# Minibinder variants against a DUF6875 protein

The target is a DUF6875 domain-containing protein from Actinomycetes, and the sequence used may cover just one domain. Its binding site is a largely helical, hydrophobic surface bordered by loops and several arginines.

Target sequence: MRGDGTLRIYSPGEVERGEVPARYARALGQVLEWSREFLVSGHPALGRTGPVCPYTQPSLRKELFLFAVPPEGPGSPEGPGSPEGPGSPEGSGQPDLADAVGRLREWHEKLSTDLEPDDQELLTLLMVLPGVDPADSAELDALQRAAKDEFVAGGLMIGQFHPVCDEPGLWNPAFRPLRSPVPLLAVRRLLVFDLPFLVGADRHLDAYLKRFAPLIPTRVRDQLVSRVTA

Starting binder, 80 residues: MKKYIKKMFKKLKKKLKRLFRNFPVDADTERGKPIDIFFILYMLLKEGSEEVREEIDEMSVEELEKELEEFLEEIIEELQ

In silico complex, binder last:
């Protein structure tokens, strides 16, 4: 196990051998199997040749495709309310998923520190969330939406996967590549090939270009950007 | 004109074929082609010499896009 009490992180081998917390073992096993069967493979609805995710197999081979679970236990960090806080009977004790997202970002950075650049591009953390209702996308979609600006600005990408995810495929709008068997959040390094995912918001595209396009002359960059956002 | 760019295209072709075999290439859509062209241009500038940069600086955007599109089409045909 990598990580600590703030975020517990397991390798594919640990998941396969069941060396994980018992209450997460089934969910982690399902996500690992899905990764190896779906993400690594081609798909007739994909709209192009090659695997659904080109990074997953090399990441798995190098043990850089890692699984995280939320922190254990009641008594989560929701502190005492203000003296005039709302009258919630439980006030505290619920895990804060937004805090867990921040821990994901921190641990991705910590694990990246000693990796070569090519390995940093393969480091992937999947936080598996079996407590999230698989038929109700709104909470996980909102969580990812709130986190994406900060992640992209910091050179990372965060994505949500769940059984009813409606995010379309880039090559076939009818394809649903983000439908995982268990709700999860995935964090990886922002890659030069992420451009298609960033063209819908000027602030994401600006962060991307700051990172990857300082060598490209402004006149050429502006023309190509105009065509991809049209 | 363009001889350094064309020379660099020959050096990059094997690498880009390997890359595009495993990553999305969508030359058939209005949005996909400019994205693939951006990736080729990124690689050209990242690995190219100062002479490559000088040739790019002397080209119009339309000339450069045409060269990149022709190279992309060549790669796609060879991946078929």

All structures and binding effects described here come from computation, not measurement. Each mutant is made from, and compared with, the working design, meaning the best-ranked sequence up to that point.

## 1. L41A

One would expect the L41A mutant to bind more weakly than the working design, and it is not kept. L41, in binder helix 2, rests against target I216. The mutant cannot be placed reliably on the target, but alanine is probably too short to preserve that hydrophobic contact.

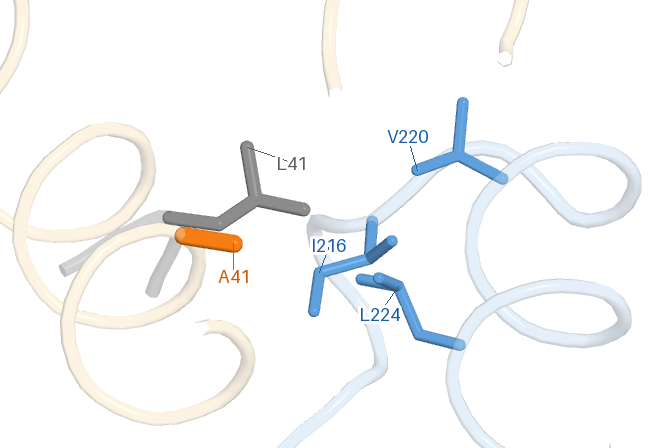
L41A, with the old side chain in gray, the new one in orange and target I216, V220 and L224 in blue. These views use one predicted model apiece and draw its polar contacts as dashes; the text goes by what most predictions agree on, which may be fewer bonds.

## 2. F23V

What F23V does to predicted binding is reduce it, so phenylalanine stays. In binder helix 1, F23 lies against target P54 and Y55, whereas valine contacts target F193 instead. Proline and tyrosine rings are good partners for an aromatic side chain, and losing them likely explains the drop.

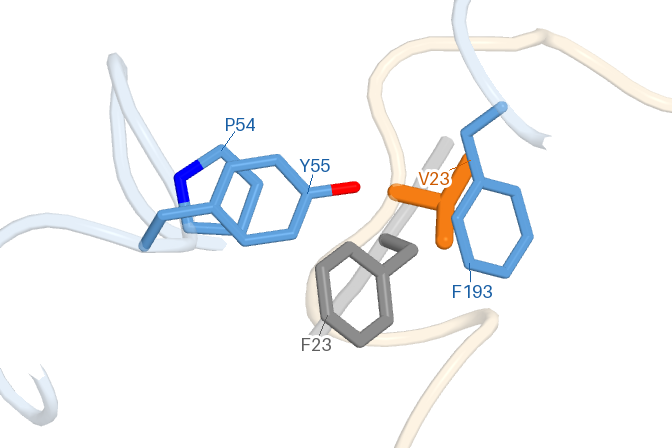
F23V with target P54, Y55 and F193.

## 3. F38M

When F38M is applied, binding is predicted to weaken, and the change is dropped. F38, in binder helix 2, sits among target L195, Y208, L209, I216 and L224. Methionine yields no dependable model of the complex. Although hydrophobic, its flexible chain may fill this pocket less well than a flat ring.

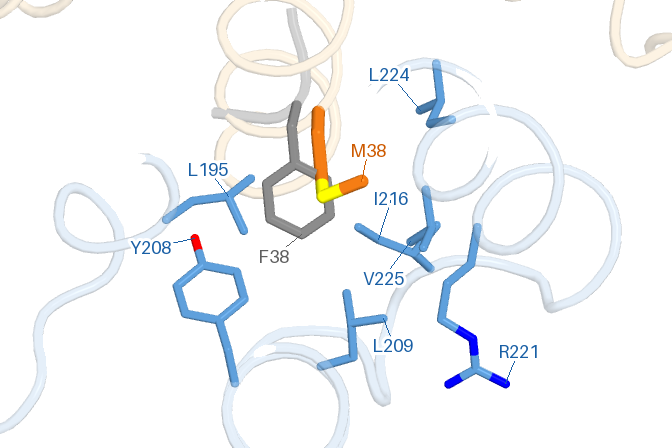
F38M with target residues including L195, Y208, L209, I216 and L224.

## 4. F38L

In the predictions, F38L appears to compromise binding severely, and F38 is retained. With leucine, too, the binder's placement is uncertain. Taken with the methionine result, this suggests that the pocket needs the size and shape of the ring as well as its hydrophobicity.

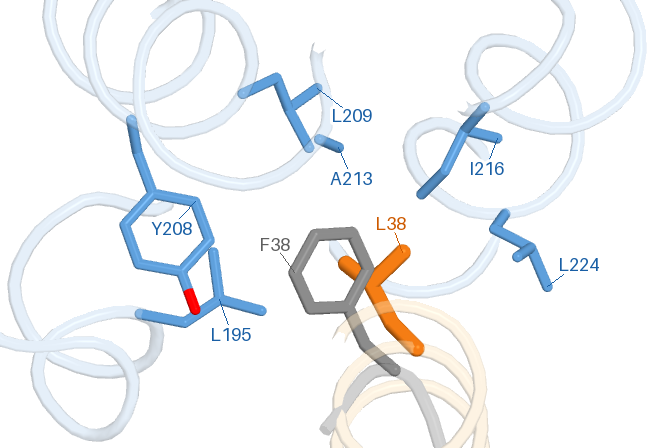
F38L with target L195, Y208, L209, A213, I216 and L224.

## 5. K46W

K46W is modelled as probably much looser than the working design and is set aside. K46, in binder helix 2, only grazes target L215, and the mutant has no trustworthy bound structure. The contacts do not explain so large a loss, though a bulky ring may fit poorly where a flexible, charged side chain sat.

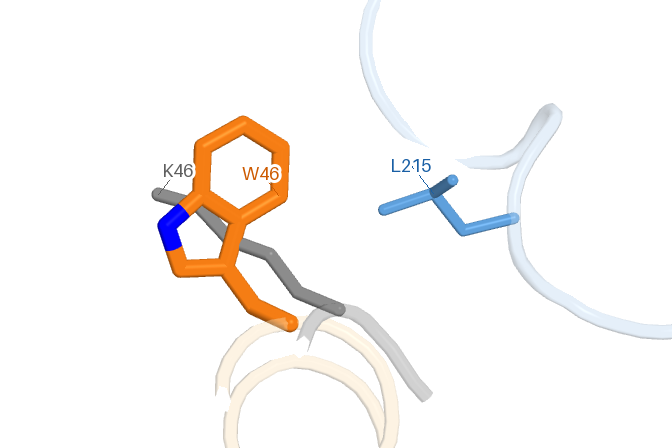
K46W with target L215.

## 6. I56Y

What I56Y is expected to do to binding is weaken it greatly, so isoleucine stays. I56, in binder helix 3, hydrogen-bonds through its backbone to target R219. Tyrosine has the same backbone, so its larger side chain may act by disturbing the local fold. No reliable model of the mutant is available to confirm this.

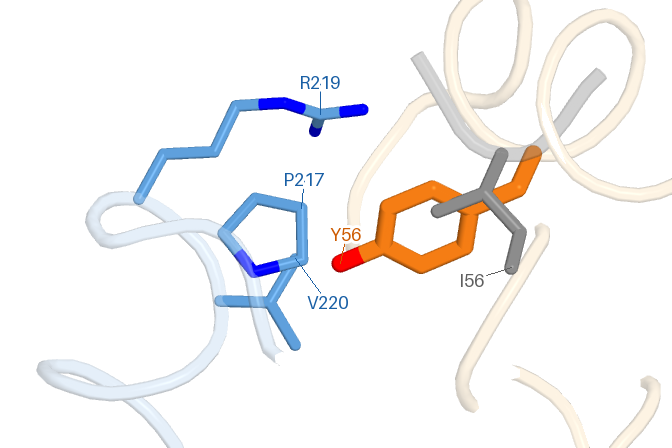
I56Y with target P217, R219 and V220.

## 7. P34W

One would expect the P34W mutant to bind far more tightly, and it becomes the working design. Early in binder helix 2, proline contacts target R227 and V228, while tryptophan lies against target L224 and R227. The broad ring plausibly covers more nonpolar surface, including the arginine's stem, and removing proline may also steady the helix. The gain comes even though binder E69 loses its salt bridge to target R227.

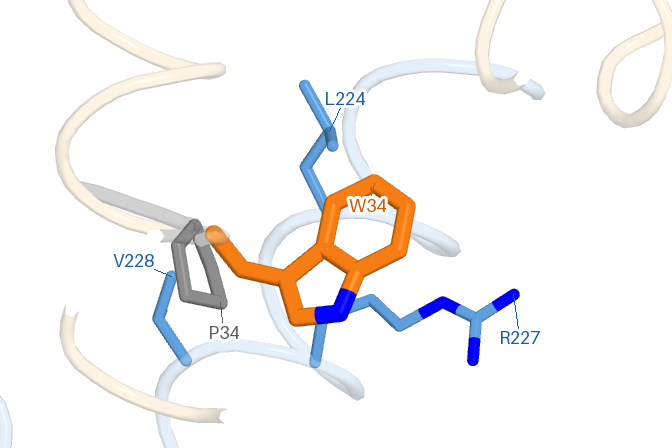
P34W with target L224, R227 and V228.

## 8. M43Y

The computed effect of M43Y is to improve binding, and it joins P34W in the working design. M43, in binder helix 2, has no consistent target contact, whereas tyrosine brushes target V192 and F193. Binder L45 meanwhile loses contact with target L215. The ring may help cover the edge of the hydrophobic patch, but such light contact is only a partial explanation.

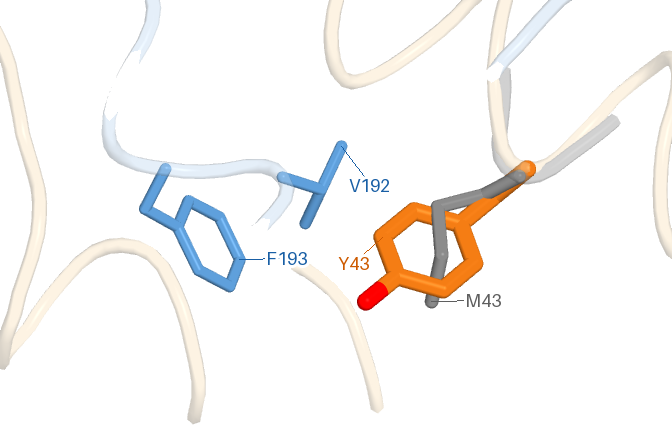
M43Y with target V192 and F193.

## 9. I35W

When I35W is applied, predicted binding weakens sharply, and the change is not kept. Both side chains reach from binder helix 2 to target L195, P196 and V228. Elsewhere, binder P24 loses its backbone hydrogen bond to target W171, and binder R31 loses both its contact with target V199 and its hydrogen bond to the target V228 backbone. Binder L45 does regain target L215. The extra bulk seems to shift the binder at the expense of neighbouring contacts.

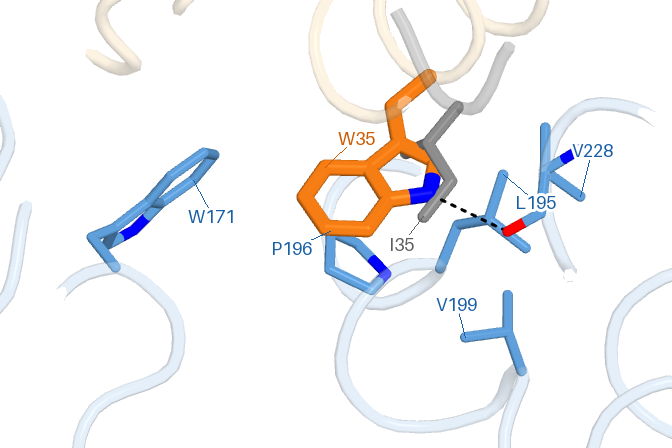
I35W with target W171, L195, P196, V199 and V228.

## 10. P24G

According to the modelling, P24G appears to boost binding, making the working design P34W+M43Y+P24G. In this binder loop, glycine gives up proline's contact with target R48 but keeps the backbone hydrogen bond to target W171. Binder E65 also gains a contact with target Q223. A more flexible loop may let the binder settle better onto the site.

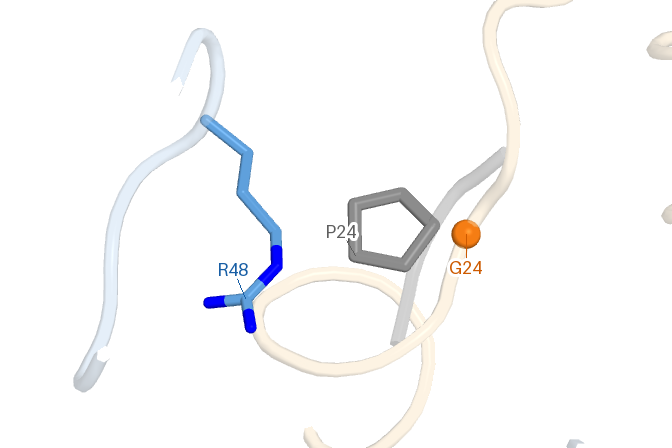
P24G with target R48.

## 11. D26F

D26F is probably indistinguishable from the working design in predicted binding and is not carried forward. D26, in the same binder loop, hardly reaches target W171, while phenylalanine lies against target L170, W171 and P196. The backbone hydrogen bond to W171 passes from binder G24 to V25, and binder R21 gains backbone hydrogen bonds to target T49 and G50. However, binder N22 and R31 lose target P54 and V199, respectively, so gains and losses may cancel.

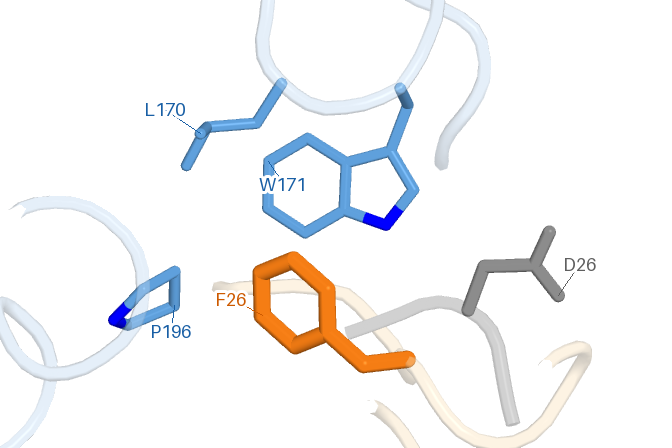
D26F with target L170, W171 and P196.

## 12. F39Y

What F39Y does to modelled binding is leave it about as is, and F39 stays. In binder helix 2, F39 contacts target V192, F193 and L195. Tyrosine keeps the first two, loses L195 and hydrogen-bonds to the target F193 backbone, apparently an even trade.

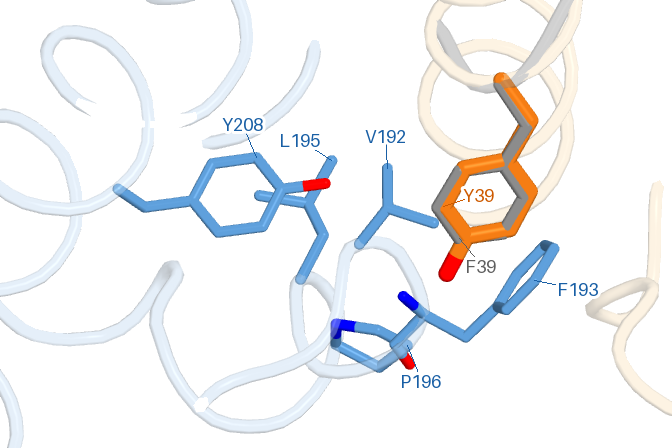
F39Y with target V192, F193, L195, P196 and Y208.

## 13. L19S

One would expect the L19S mutant to bind about as tightly as the working design, which stays unchanged. Leucine and serine both touch target F193 from binder helix 1, although binder E65 loses target Q223 in the mutant. Tolerance of a small polar residue suggests that leucine's bulk contributes little here.

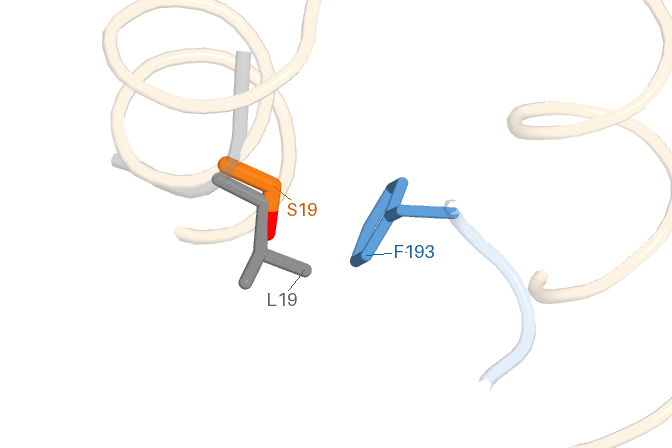
L19S with target F193.

## 14. R21S

What R21S does to predicted binding is essentially nothing, and it is not adopted. R21, in binder helix 1, skims target R48 and T49, while serine makes a backbone hydrogen bond to T49. Binder W34 and L45 pick up target L224 and L215, respectively, and binder E65 loses target Q223. The long, charged side chain seems dispensable.

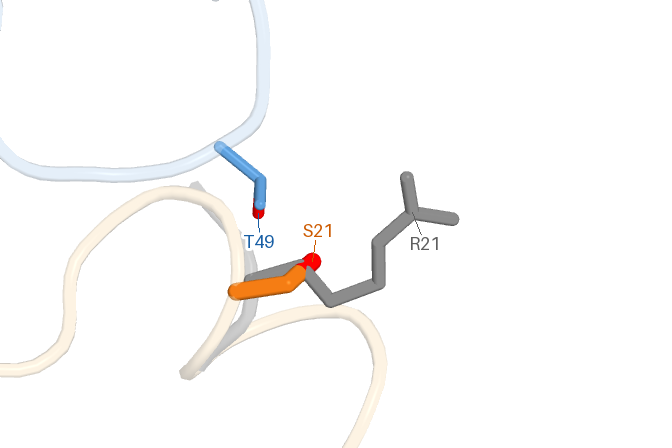
R21S with target T49.

## 15. W34Y

When W34Y is applied, binding is expected to remain much the same, so tryptophan is retained. Either ring lies against target R227. This fits a benefit at binder position 34 from an aromatic face, from the absence of proline, or from both.

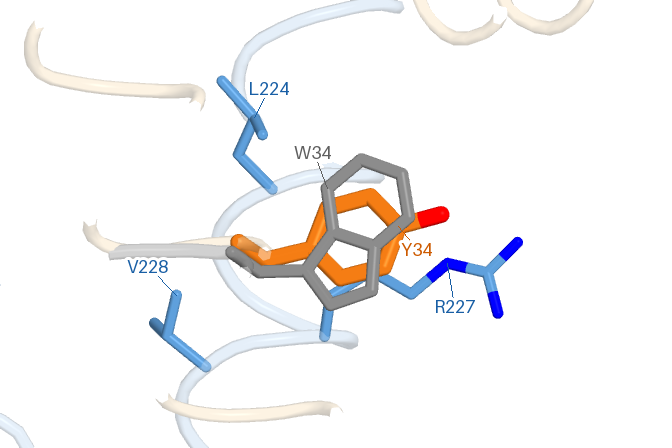
W34Y with target L224, R227 and V228.

## The final design

The best design overall is P24G+P34W+M43Y, which is predicted to bind far better than the starting binder.

Final sequence: MKKYIKKMFKKLKKKLKRLFRNFGVDADTERGKWIDIFFILYYLLKEGSEEVREEIDEMSVEELEKELEEFLEEIIEELQ

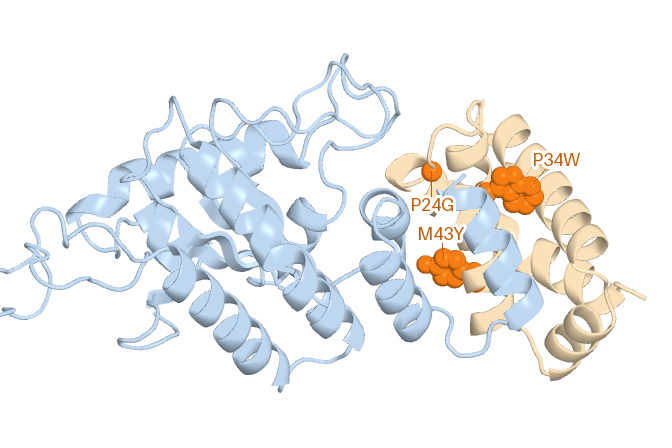
The whole final complex, with the target in pale blue, the binder in pale orange and the changes P24G, P34W and M43Y as orange spheres.

## What this target wants from a binder

The predictions favor an interface built on binder helix 2. They prefer phenylalanine at position 38, in the pocket around target L195, Y208 and L209, flanked by isoleucine at 35 and leucine at 41. Binder position 34 does well with tryptophan or tyrosine against target R227. Beside target V192 and F193, binder position 39 accepts phenylalanine or tyrosine, and 43 does better with tyrosine than methionine.

Around this core, the predictions favor binder F23 against target P54 and Y55, and glycine over proline at binder position 24. Binder R31, Y42, L45 and the helix 4 residues V61, L64 and E65 also contact the target, but no mutant tests them directly. Binder positions 19 and 21 tolerate serine.

The changes to avoid, on these predictions, are shrinking binder F23 or L41, replacing F38 with methionine or leucine, keeping proline at 34, and introducing tryptophan at 35 or 46 or tyrosine at 56. Added contacts alone, as with D26F, do not ensure better predicted binding, so each change is best judged by its effect on the whole interface.